Nanobody variants against a Spirosoma DUF2442 domain-containing protein

Target, DUF2442 domain-containing protein from Spirosoma: MTSLENNIVDKPATDPVDQLILERGLRIKQLFFSVEMDRMLILLTNGNVLNLRLSQYERLKNATSVQLLQYSLIGNGIAVSWDELDEDLSLKGFIKQAALTNAVRQLEVAV

Starting design, a nanobody (VHH), residues numbered sequentially: DVQLVESGGGLVQAGGSLRVSCAASGRTSRDYIYGWFRQAPGKEREFVAAILWRFDSTYYADSVKGRFTISRDSAKNTVYLQMNSLKPEDTAVYYCAAGRLSDIPDFYEESEYAYWGQGTQVTVSS

Backbone model:
């Protein structure tokens, strides 16, 4: 499967995540939070949403809603920072965390 | 007002390894992105790899993925490109480039980078 993608000579990347970011211009558009539900939702420029748990991020898990809202999008949404919380996270990292969470859930359900 | 100096180029046998370095000085910032580009004789300069310094997030061209690793040393303010499993087609002048992340939405595009090093020659013999 992935070896067929390596035959495309004019593309800058073969990693599906790298391709989405580098070739398709995927970016973070906005973040939403629910401290009560332990959720961070990451709205992407293609309309998709990544659903992550705040508790998976050591410097976010004990933050207040006010602190969480004080984020800055960096590089037009290729990354996000919370200067007060000293946390810097990339879109690529969010995508990989969401994919890992889904893969683990798939394995648990299949048993 | 950022100075970039590449080093570590040289002659290496096919299948070998080489590490090139890019020392950054001047008004650097944690919000910079650093890129490696290369230009073979008679060809256009092409993207090789990039690192978002603050986020330690890395990106690679298809032609080098799995063989090359970009990394950083914040103590030395230096970016590295570790090149393994080298092929004759990797022969090129390797350039380090830098710019502010906010100014480089398409960081695989050389025209987006404000600062460039002089280049270091890598030659891979067959």
């Amino acid at each position: 499967m992935t070896s067929l993608e390596n035959n495309i000579v004019d593309k800058p990347a073969t990693d599906p995540v790298d391709q989405l970011i580098l070739e398709r211009g995927l970016r973070i558009k906005q973040l939403f939070f629910s401290v009560e539900m332990d959720r961070m939702l990451i709205l992407l420029t293609n309309g998709n949403v990544l659903n992550l748990r705040l508790s998976q991020y050591e410097r976010l898990k004990n933050a207040t809603s006010v602190q969480l809202l004080q984020y800055s999008l960096i590089g037009n949404g290729i990354a996000v920072s919370w200067d007060e919380l000293d946390e810097d996270l990339s879109l690529k990292g969010f995508i990989k965390q969401a994919a890992l969470t889904n893969a683990v859930r798939q394995l648990e359900v299949a048993v | 007002d950022v100075q970039l100096v590449e080093s570590g180029g040289g002659l290496v046998q096919a299948g070998g390894s080489l590490r090139v370095s890019c020392a950054a000085s001047g008004r650097t910032s944690r919000d910079y992105i650093y890129g490696w580009f290369r230009q073979a004789p008679g060809k256009e300069r092409e993207f090789v790899a990039a690192i978002l310094w603050r986020f330690d997030s890395t990106y690679y061209a298809d032609s080098v993925k799995g063989r090359f690793t970009i990394s950083r040393d914040s103590a030395k303010n230096t970016v590295y490109l570790q090149m393994n499993s080298l092929k004759p087609e990797d022969t090129a002048v390797y350039y380090c480039a830098a710019g502010r992340l906010s100014d480089i939405p398409d960081f695989y595009e050389e025209s987006e980078y404000a600062y460039w090093g002089q280049g270091t020659q890598v030659t891979v013999s067959s």

Every complex described here is a computer model, and every binding outcome is a prediction made from such models, not a laboratory measurement.

Variant 1. The edits are R54K + S57D, both in CDR2 of the binder. The pair is strongly favored by the calculation and becomes the best design so far. In the starting model, R54 hydrogen-bonds to target S81 and forms salt bridges with target D83 and D88. K54 gives up S81 and D83 but keeps its salt bridge with D88. S57 only grazes target S90 and K92, whereas D57 hydrogen-bonds to S90 and lies against K92. An acid beside a lysine is a plausible source of the gain, though the two edits are not separated. Both are carried forward.

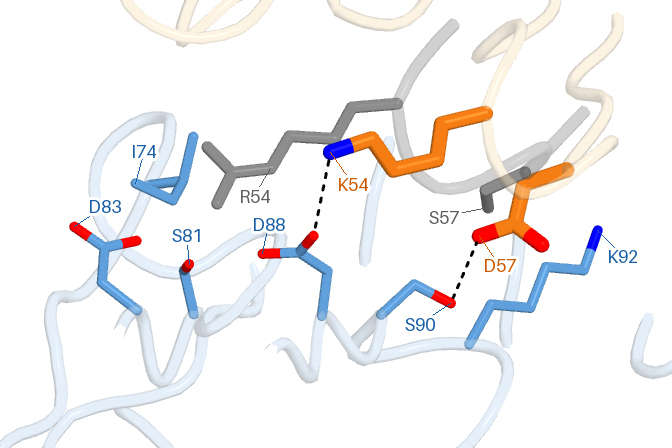
Close-up of R54K + S57D, with the old side chains in gray, the new ones in orange and target residues I74, S81, D83, D88, S90 and K92 in blue. Each close-up shows one of several predicted models, with close polar atoms joined by dashes; some don't hold up in repeat predictions, and the text doesn't count them.

Variant 2. K54R + F55A + D106L changes two CDR2 positions and one in CDR3. It is predicted to impair binding severely, so the best design so far is unchanged. R54 recovers the contacts with target S81 and D83 and keeps D88. F55, however, had covered target A79, D88, L89 and S90, and A55 only brushes A79 and S90. D106 had a salt bridge with target R27, which L106 cannot make. The nanobody also moves relative to the target. The small alanine probably leaves a hydrophobic surface poorly covered, but the trio does not show which edit matters most.

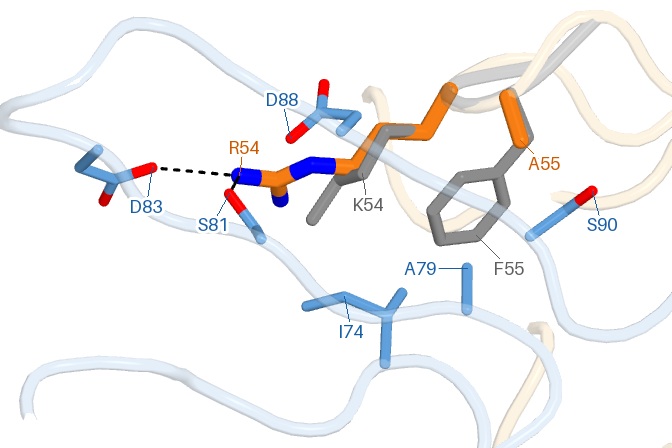
Close-up of K54R + F55A, with the old binder laid onto the new pose and target residues I74, A79, S81, D83, D88 and S90 drawn.

Variant 3. S102Y + F107E, both in CDR3, is strongly disfavored by the calculation and is not kept. Before the edits, S102 makes only slight contact with target I74 and G75, while F107 rests against target I21, L22 and I78. The model cannot place the edited binder reliably, so no new contacts can be read from it. A likely problem is the negative charge of E107 where a hydrophobic side chain had met three hydrophobic target residues. The part played by Y102 remains unknown.

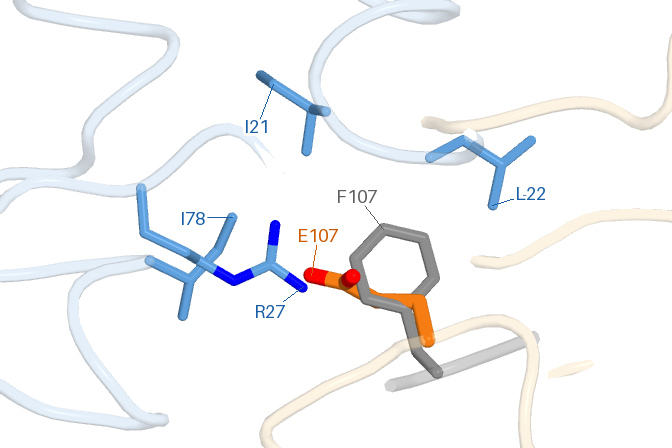
Close-up of F107E, with the variant laid onto the earlier design's pose and target residues I21, L22, R27 and I78 drawn.

Variant 4. T58R + Y59K + L101I takes in two neighbors in CDR2 and one CDR3 residue. The calculation disfavors it by a large margin, and the best design so far stands. T58 uses its backbone to hydrogen-bond to target K92, and Y59 lies against target D18, I21 and K92. L101 covers target I74 and I78. No dependable placement is found for the variant. Two new positive charges close to K92 could well cause repulsion, while L101I is a milder change whose own effect is not isolated.

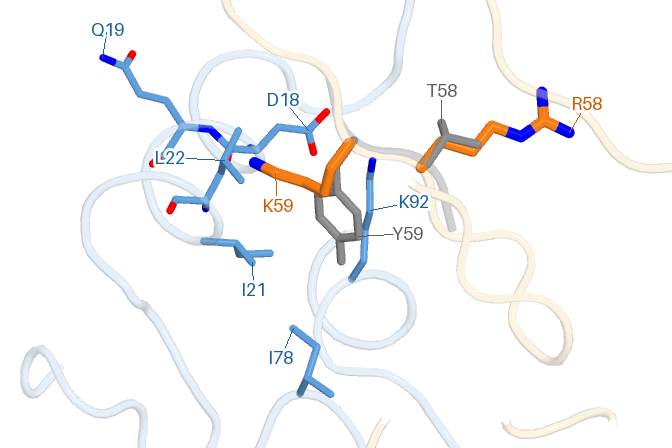
Close-up of Y59K + T58R, with the variant laid onto the earlier design's pose and target residues D18, Q19, I21, L22, I78 and K92 drawn.

Variant 5. S102R + F107L + Y108L, all in CDR3, is predicted to improve binding and becomes the best design so far. R102 makes the same slight contact with target I74 and G75 as S102 did. L107 still covers target L22 and I78 but lets go of I21, and L108 stays against L22 as Y108 did. The salt bridge between binder D106 and target R27 is lost as well. These contacts do not explain the gain. They do suggest that leucine's hydrophobic side chain is compatible with this surface at 107 and 108. All three edits are carried forward together.

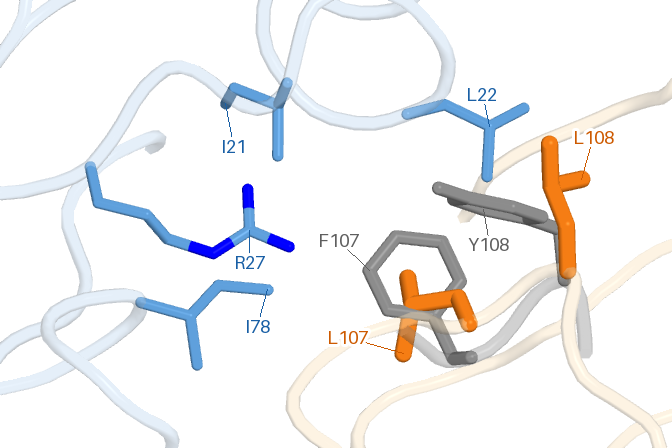
Close-up of F107L + Y108L, with target residues I21, L22, R27 and I78 drawn.

Variant 6. D106E is a single edit in CDR3, and it is neither favored nor disfavored by the calculation. The best design so far therefore keeps D106. In the current model D106 makes only light contact with target R27, and E106 does much the same while also grazing target L22. Binder L108 gains some contact with target E23. The two acids carry the same charge, which fits the lack of any clear change.

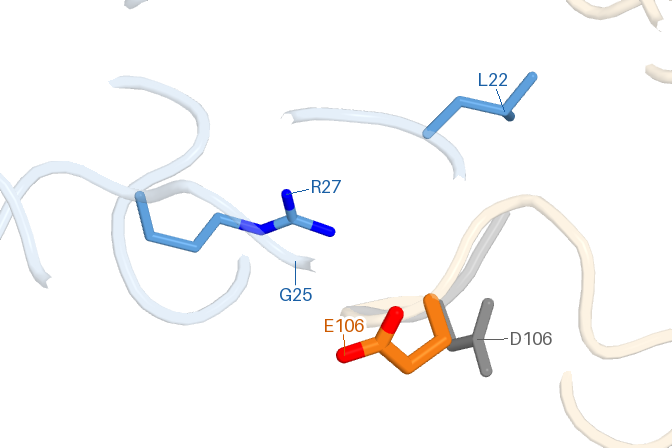
Close-up of D106E, with target residues L22, G25 and R27 drawn.

Variant 7. K54D + D57N + R102I alters two CDR2 residues and one in CDR3. It is predicted to impair binding by a wide margin, and none of it is kept. K54 pairs with target D88, D57 hydrogen-bonds to S90 and lies against K92, and R102 makes slight contact with I74 and G75. The edited complex has no trustworthy arrangement. Placing D54 near D88 would set two negative charges against each other, a likely penalty, and N57 also removes the acid near K92. How much each edit contributes is not resolved.

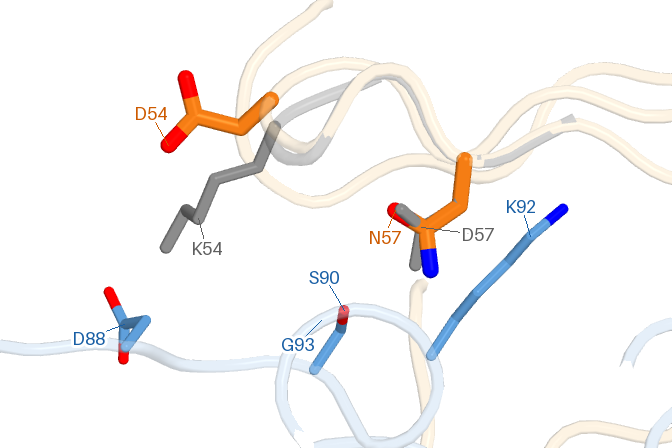
Close-up of D57N + K54D, with the variant laid onto the earlier design's pose and target residues D88, S90, K92 and G93 drawn.

Variant 8. L52F + F55E + L101H replaces three hydrophobic residues, two in CDR2 and one in CDR3. The calculation strongly disfavors the set, leaving the best design so far as it was. L52 sits against target I78, F55 covers A79, D88, L89 and S90, and L101 covers I74 and I78. With the edits, the model gives no reliable pose. E55 would bring a negative charge close to D88, which probably hurts, but the effects of F52 and H101 cannot be told apart from it.

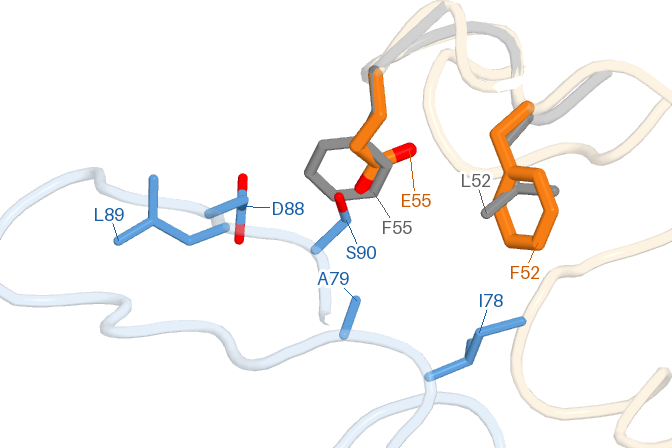
Close-up of F55E + L52F, with the variant laid onto the earlier design's pose and target residues I78, A79, D88, L89 and S90 drawn.

Variant 9. F55W + Y59L + P105K combines two CDR2 edits with one in CDR3. It is predicted to impair binding strongly and is dropped. W55 keeps all of F55's target neighbors and adds a side-chain hydrogen bond to the backbone of D88. L59 keeps D18, I21 and L22 but loses K92, and D57 loses its contact with K92 too. K105 retains the backbone hydrogen bond to target R27 without touching N76. Elsewhere, binder Y60 and K65 both gain contacts with target D18. With so much retained or added, the contacts alone do not account for the size of the drop.

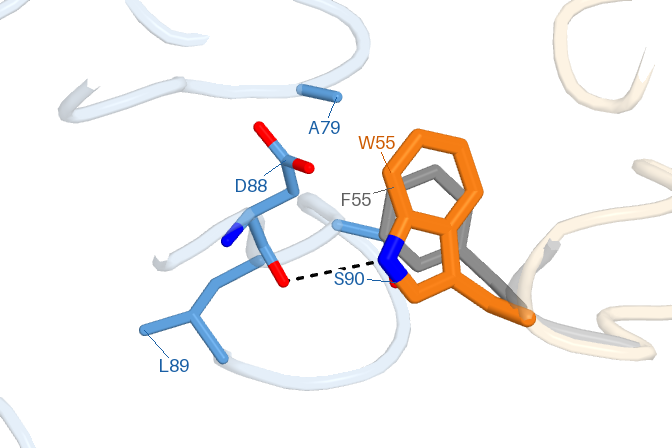
Close-up of F55W, with target residues A79, D88, L89 and S90 drawn.

Variant 10. K54L + D57E + Y59F lies entirely within CDR2. The calculation disfavors it heavily, and the best design so far keeps K54, D57 and Y59. L54 still touches target D88 but has no charge to pair with it. E57 keeps both the hydrogen bond to S90 and the contact with K92. F59 keeps D18, I21 and L22 and loses K92, while binder L107 comes away from I78. Losing the positive charge opposite D88 is a reasonable suspect, although the edit at 59 may contribute too.

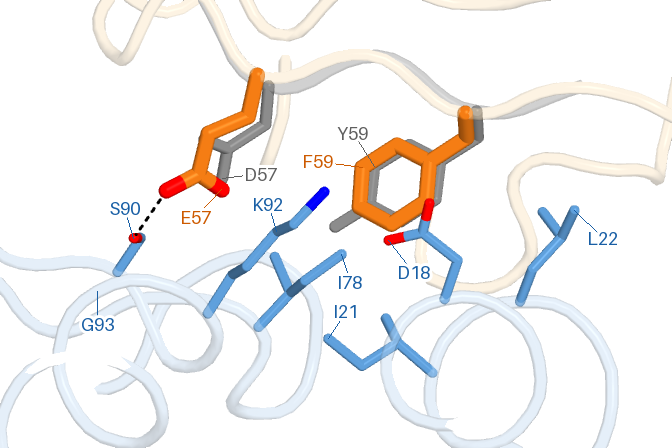
Close-up of Y59F + D57E, with target residues D18, I21, L22, I78, S90, K92 and G93 drawn.

Variant 11. L101I + P105G + L108Y makes three changes in CDR3. It is strongly disfavored by the calculation, so nothing is carried forward. I101 still meets target I74 but no longer reaches I78. G105 keeps the backbone hydrogen bond to R27 and loses contact with N76. Y108 stays against L22 and adds both contact and a hydrogen bond with E23, while binder F47 loses L22. The weaker hydrophobic contact at I78 may be part of the cost, but the trio leaves that open.

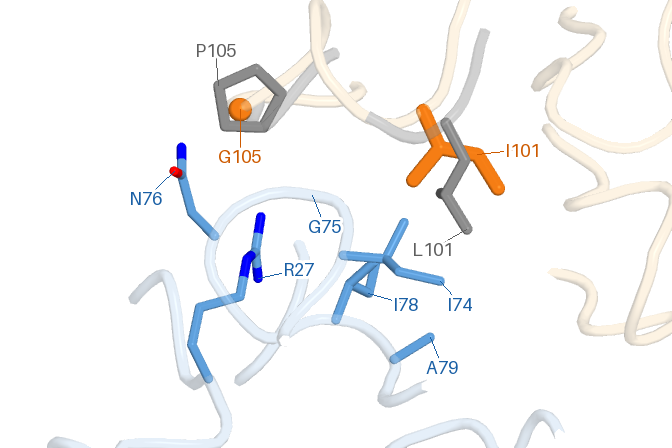
Close-up of L101I + P105G, with target residues R27, I74, G75, N76, I78 and A79 drawn.

Variant 12. S29L is a single edit in CDR1. The calculation sees no real difference, and S29 stays in the best design so far. Neither S29 nor L29 has a lasting contact with the target. Binder L101 does lose its contact with target I78 in the new model, yet the predicted outcome hardly moves. A side chain away from the target has little direct means of changing binding, which is consistent with the result.

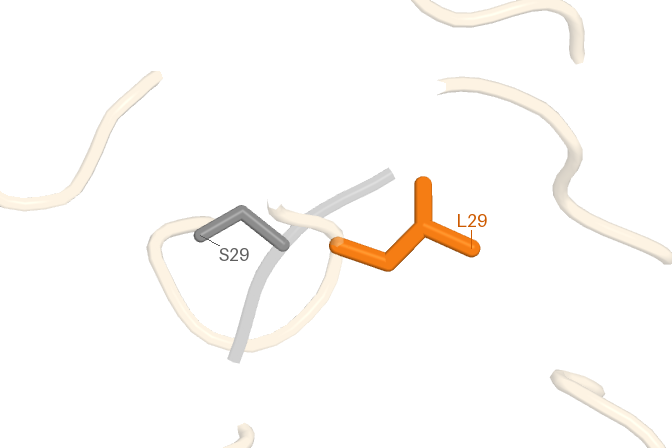
Close-up of S29L, where no target residue is close enough to be drawn.

Variant 13. F55L is tested alone in CDR2. It is predicted to impair binding severely, and F55 remains. F55 spans target A79, D88, L89 and S90, while L55 reaches only D88 and L89. Other contacts go as well: binder L52 with I78, Y59 with D18, and P105 with N76. Because this is a single edit, the loss can be assigned to position 55. Leucine is hydrophobic but smaller and not aromatic, so the ring's broader coverage is the likely difference.

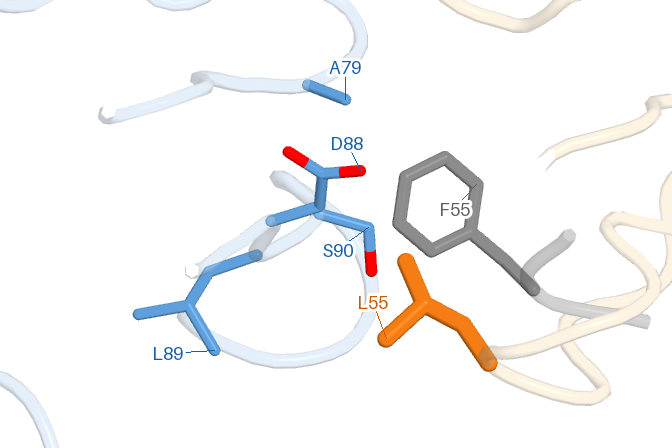
Close-up of F55L, with target residues A79, D88, L89 and S90 drawn.

Variant 14. D57S + L107P pairs a CDR2 edit with one in CDR3. The calculation strongly disfavors the pair, and neither edit is kept. D57 hydrogen-bonds to target S90 and lies against K92, and L107 covers L22 and I78. The edited binder cannot be positioned with any certainty, so its contacts are unknown. S57 lacks the negative charge that suits K92, a probable disadvantage, but P107 may be just as responsible.

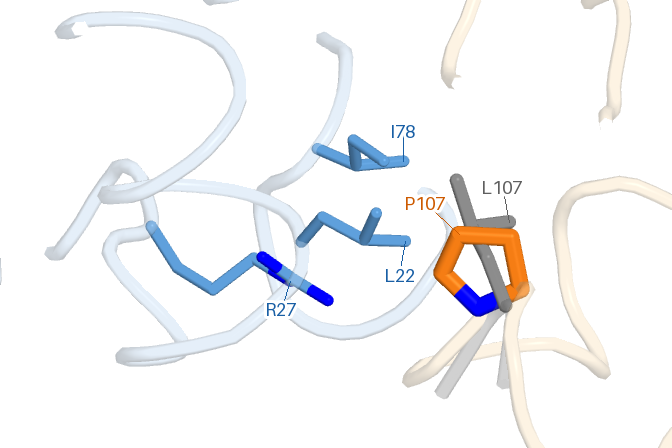
Close-up of L107P, with the variant laid onto the earlier design's pose and target residues L22, R27 and I78 drawn.

Variant 15. D57P + P105K again joins CDR2 and CDR3. It is predicted to impair binding by a large margin, and the best design so far is retained. P57 has no lasting target contact, so the links to S90 and K92 disappear. The backbone of K105 now hydrogen-bonds with the backbone of target G75 and N76 instead of with R27, and the whole binder adopts a different pose. Proline cannot replace the charge of D57, which may matter here, but the two edits remain entangled.

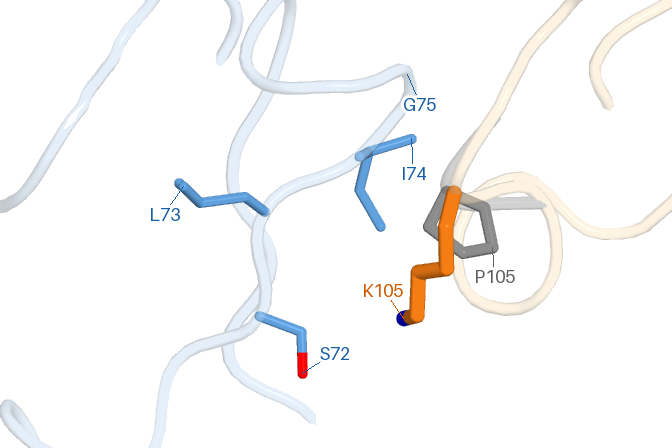
Close-up of P105K, with the old binder laid onto the new pose and target residues S72, L73, I74 and G75 drawn.

Variant 16. I33A is a single edit in CDR1. It is favored by the calculation and becomes the best design so far, so A33 is carried forward. Neither I33 nor A33 has a lasting contact with the target, and no contact elsewhere changes noticeably. The modeled interface therefore does not explain the gain. Alanine is much smaller than isoleucine, so an indirect effect inside the nanobody is possible, but nothing here demonstrates one.

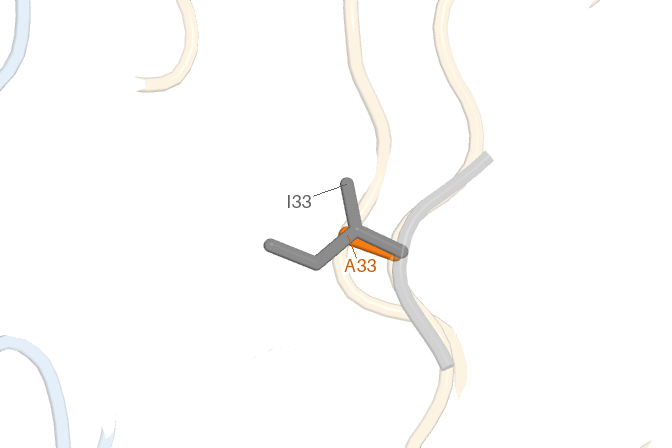
Close-up of I33A, where no target residue is close enough to be drawn.

Variant 17. D57E + L108M touches CDR2 and CDR3. Its predicted binding is essentially level with that of the best design so far, which keeps D57 and L108. E57 preserves the hydrogen bond to target S90 and the contact with K92. M108 stays against L22 and also reaches E23. Both edits conserve character, acid for acid and hydrophobic for hydrophobic, which probably explains why so little changes.

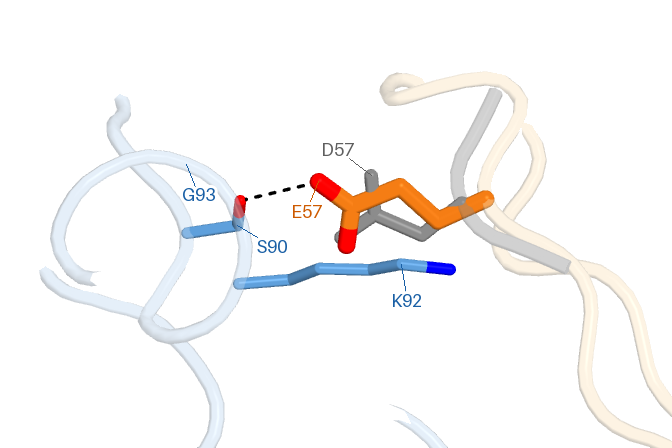
Close-up of D57E, with target residues S90, K92 and G93 drawn.

Variant 18. R102G + L108W makes two edits in CDR3. The pair is strongly disfavored by the calculation and goes no further. R102 has only slight contact with target I74 and G75, while L108 rests against L22. The model finds no dependable pose for the edited binder. Tryptophan is much bulkier than leucine and may not fit beside L22, but the loss of R102 could also contribute.

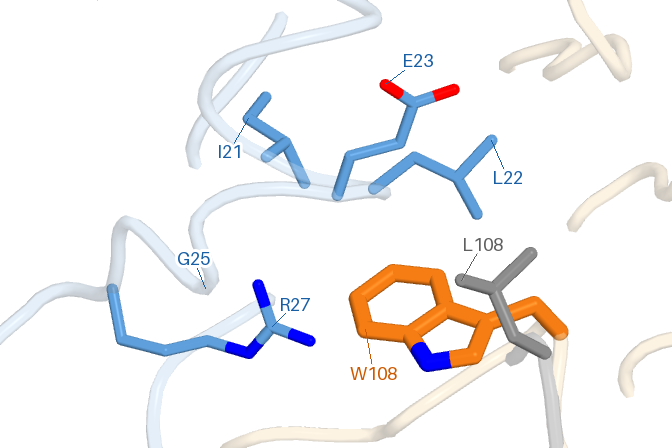
Close-up of L108W, with the variant laid onto the earlier design's pose and target residues I21, L22, E23, G25 and R27 drawn.

Variant 19. Y59H + D106P edits CDR2 and CDR3. It is predicted to impair binding strongly, and the best design so far keeps Y59 and D106. H59 gains a hydrogen bond to target D18 and still touches I21, L22 and K92. P106, like D106, makes only light contact with R27. Away from the edits, binder L52 and L101 both lose target I78. That lost hydrophobic contact may contribute, but the contacts do not show which edit is responsible.

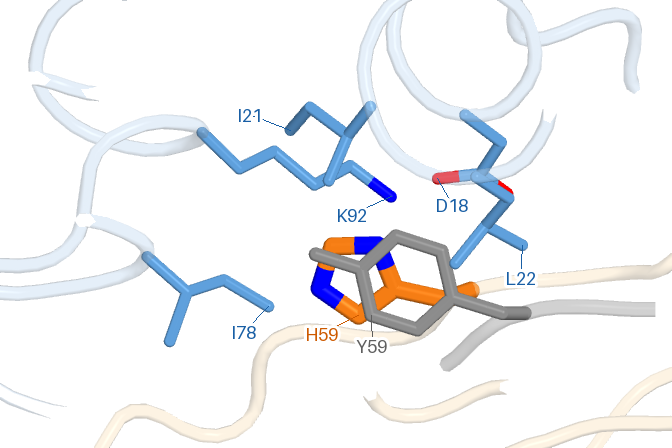
Close-up of Y59H, with target residues D18, I21, L22, I78 and K92 drawn.

The best design overall is the one reached with I33A. It carries R54K + S57D + S102R + F107L + Y108L + I33A, and the calculation strongly favors it over the starting design.

Final design: DVQLVESGGGLVQAGGSLRVSCAASGRTSRDYAYGWFRQAPGKEREFVAAILWKFDDTYYADSVKGRFTISRDSAKNTVYLQMNSLKPEDTAVYYCAAGRLRDIPDLLEESEYAYWGQGTQVTVSS

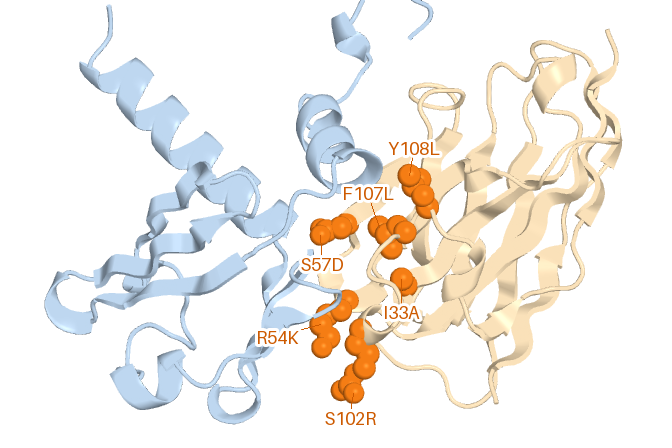
The whole final complex, with the target in pale blue, the binder in pale orange and the side chains that differ from the start shown as orange spheres.

What this target wants from a binder

The predictions favor a CDR2 that matches both the charges and the hydrophobic surface of the target. The clearest lesson is F55, which covers A79, D88, L89 and S90. Leucine alone at this position is strongly disfavored, so an aromatic of phenylalanine's size looks valuable. Alanine, glutamate and tryptophan appear only in losing combinations, and tryptophan keeps the contacts, so its own effect is uncertain.

Position 54 appears to want a positive charge facing D88. Lysine is in the best design, and aspartate and leucine both occur in losing sets. Whether lysine is better than arginine is never tested alone. Position 57 suits an acid beside S90 and K92: aspartate is kept and glutamate seems tolerated, while asparagine, serine and proline appear only in losing groups. Y59 is best left alone, since lysine, leucine, phenylalanine and histidine all come with losses, though always alongside other edits.

In CDR3, hydrophobic side chains at 101, 107 and 108 suit I74, I78 and L22. Leucine serves at all three, and methionine seems acceptable at 108. Charge or proline at 107 and tryptophan at 108 are best avoided, with the caution that each was tried with another edit. P105 is also safest kept, on similarly mixed evidence. An acid at 106 can be either aspartate or glutamate.

Not every gain comes from contact. A33 is favored without touching the target, and R102, which makes only slight contact, arrived as part of a favored trio. Conserving the F55 surface and the charge pairing around D88 and K92 is the approach the predictions favor most.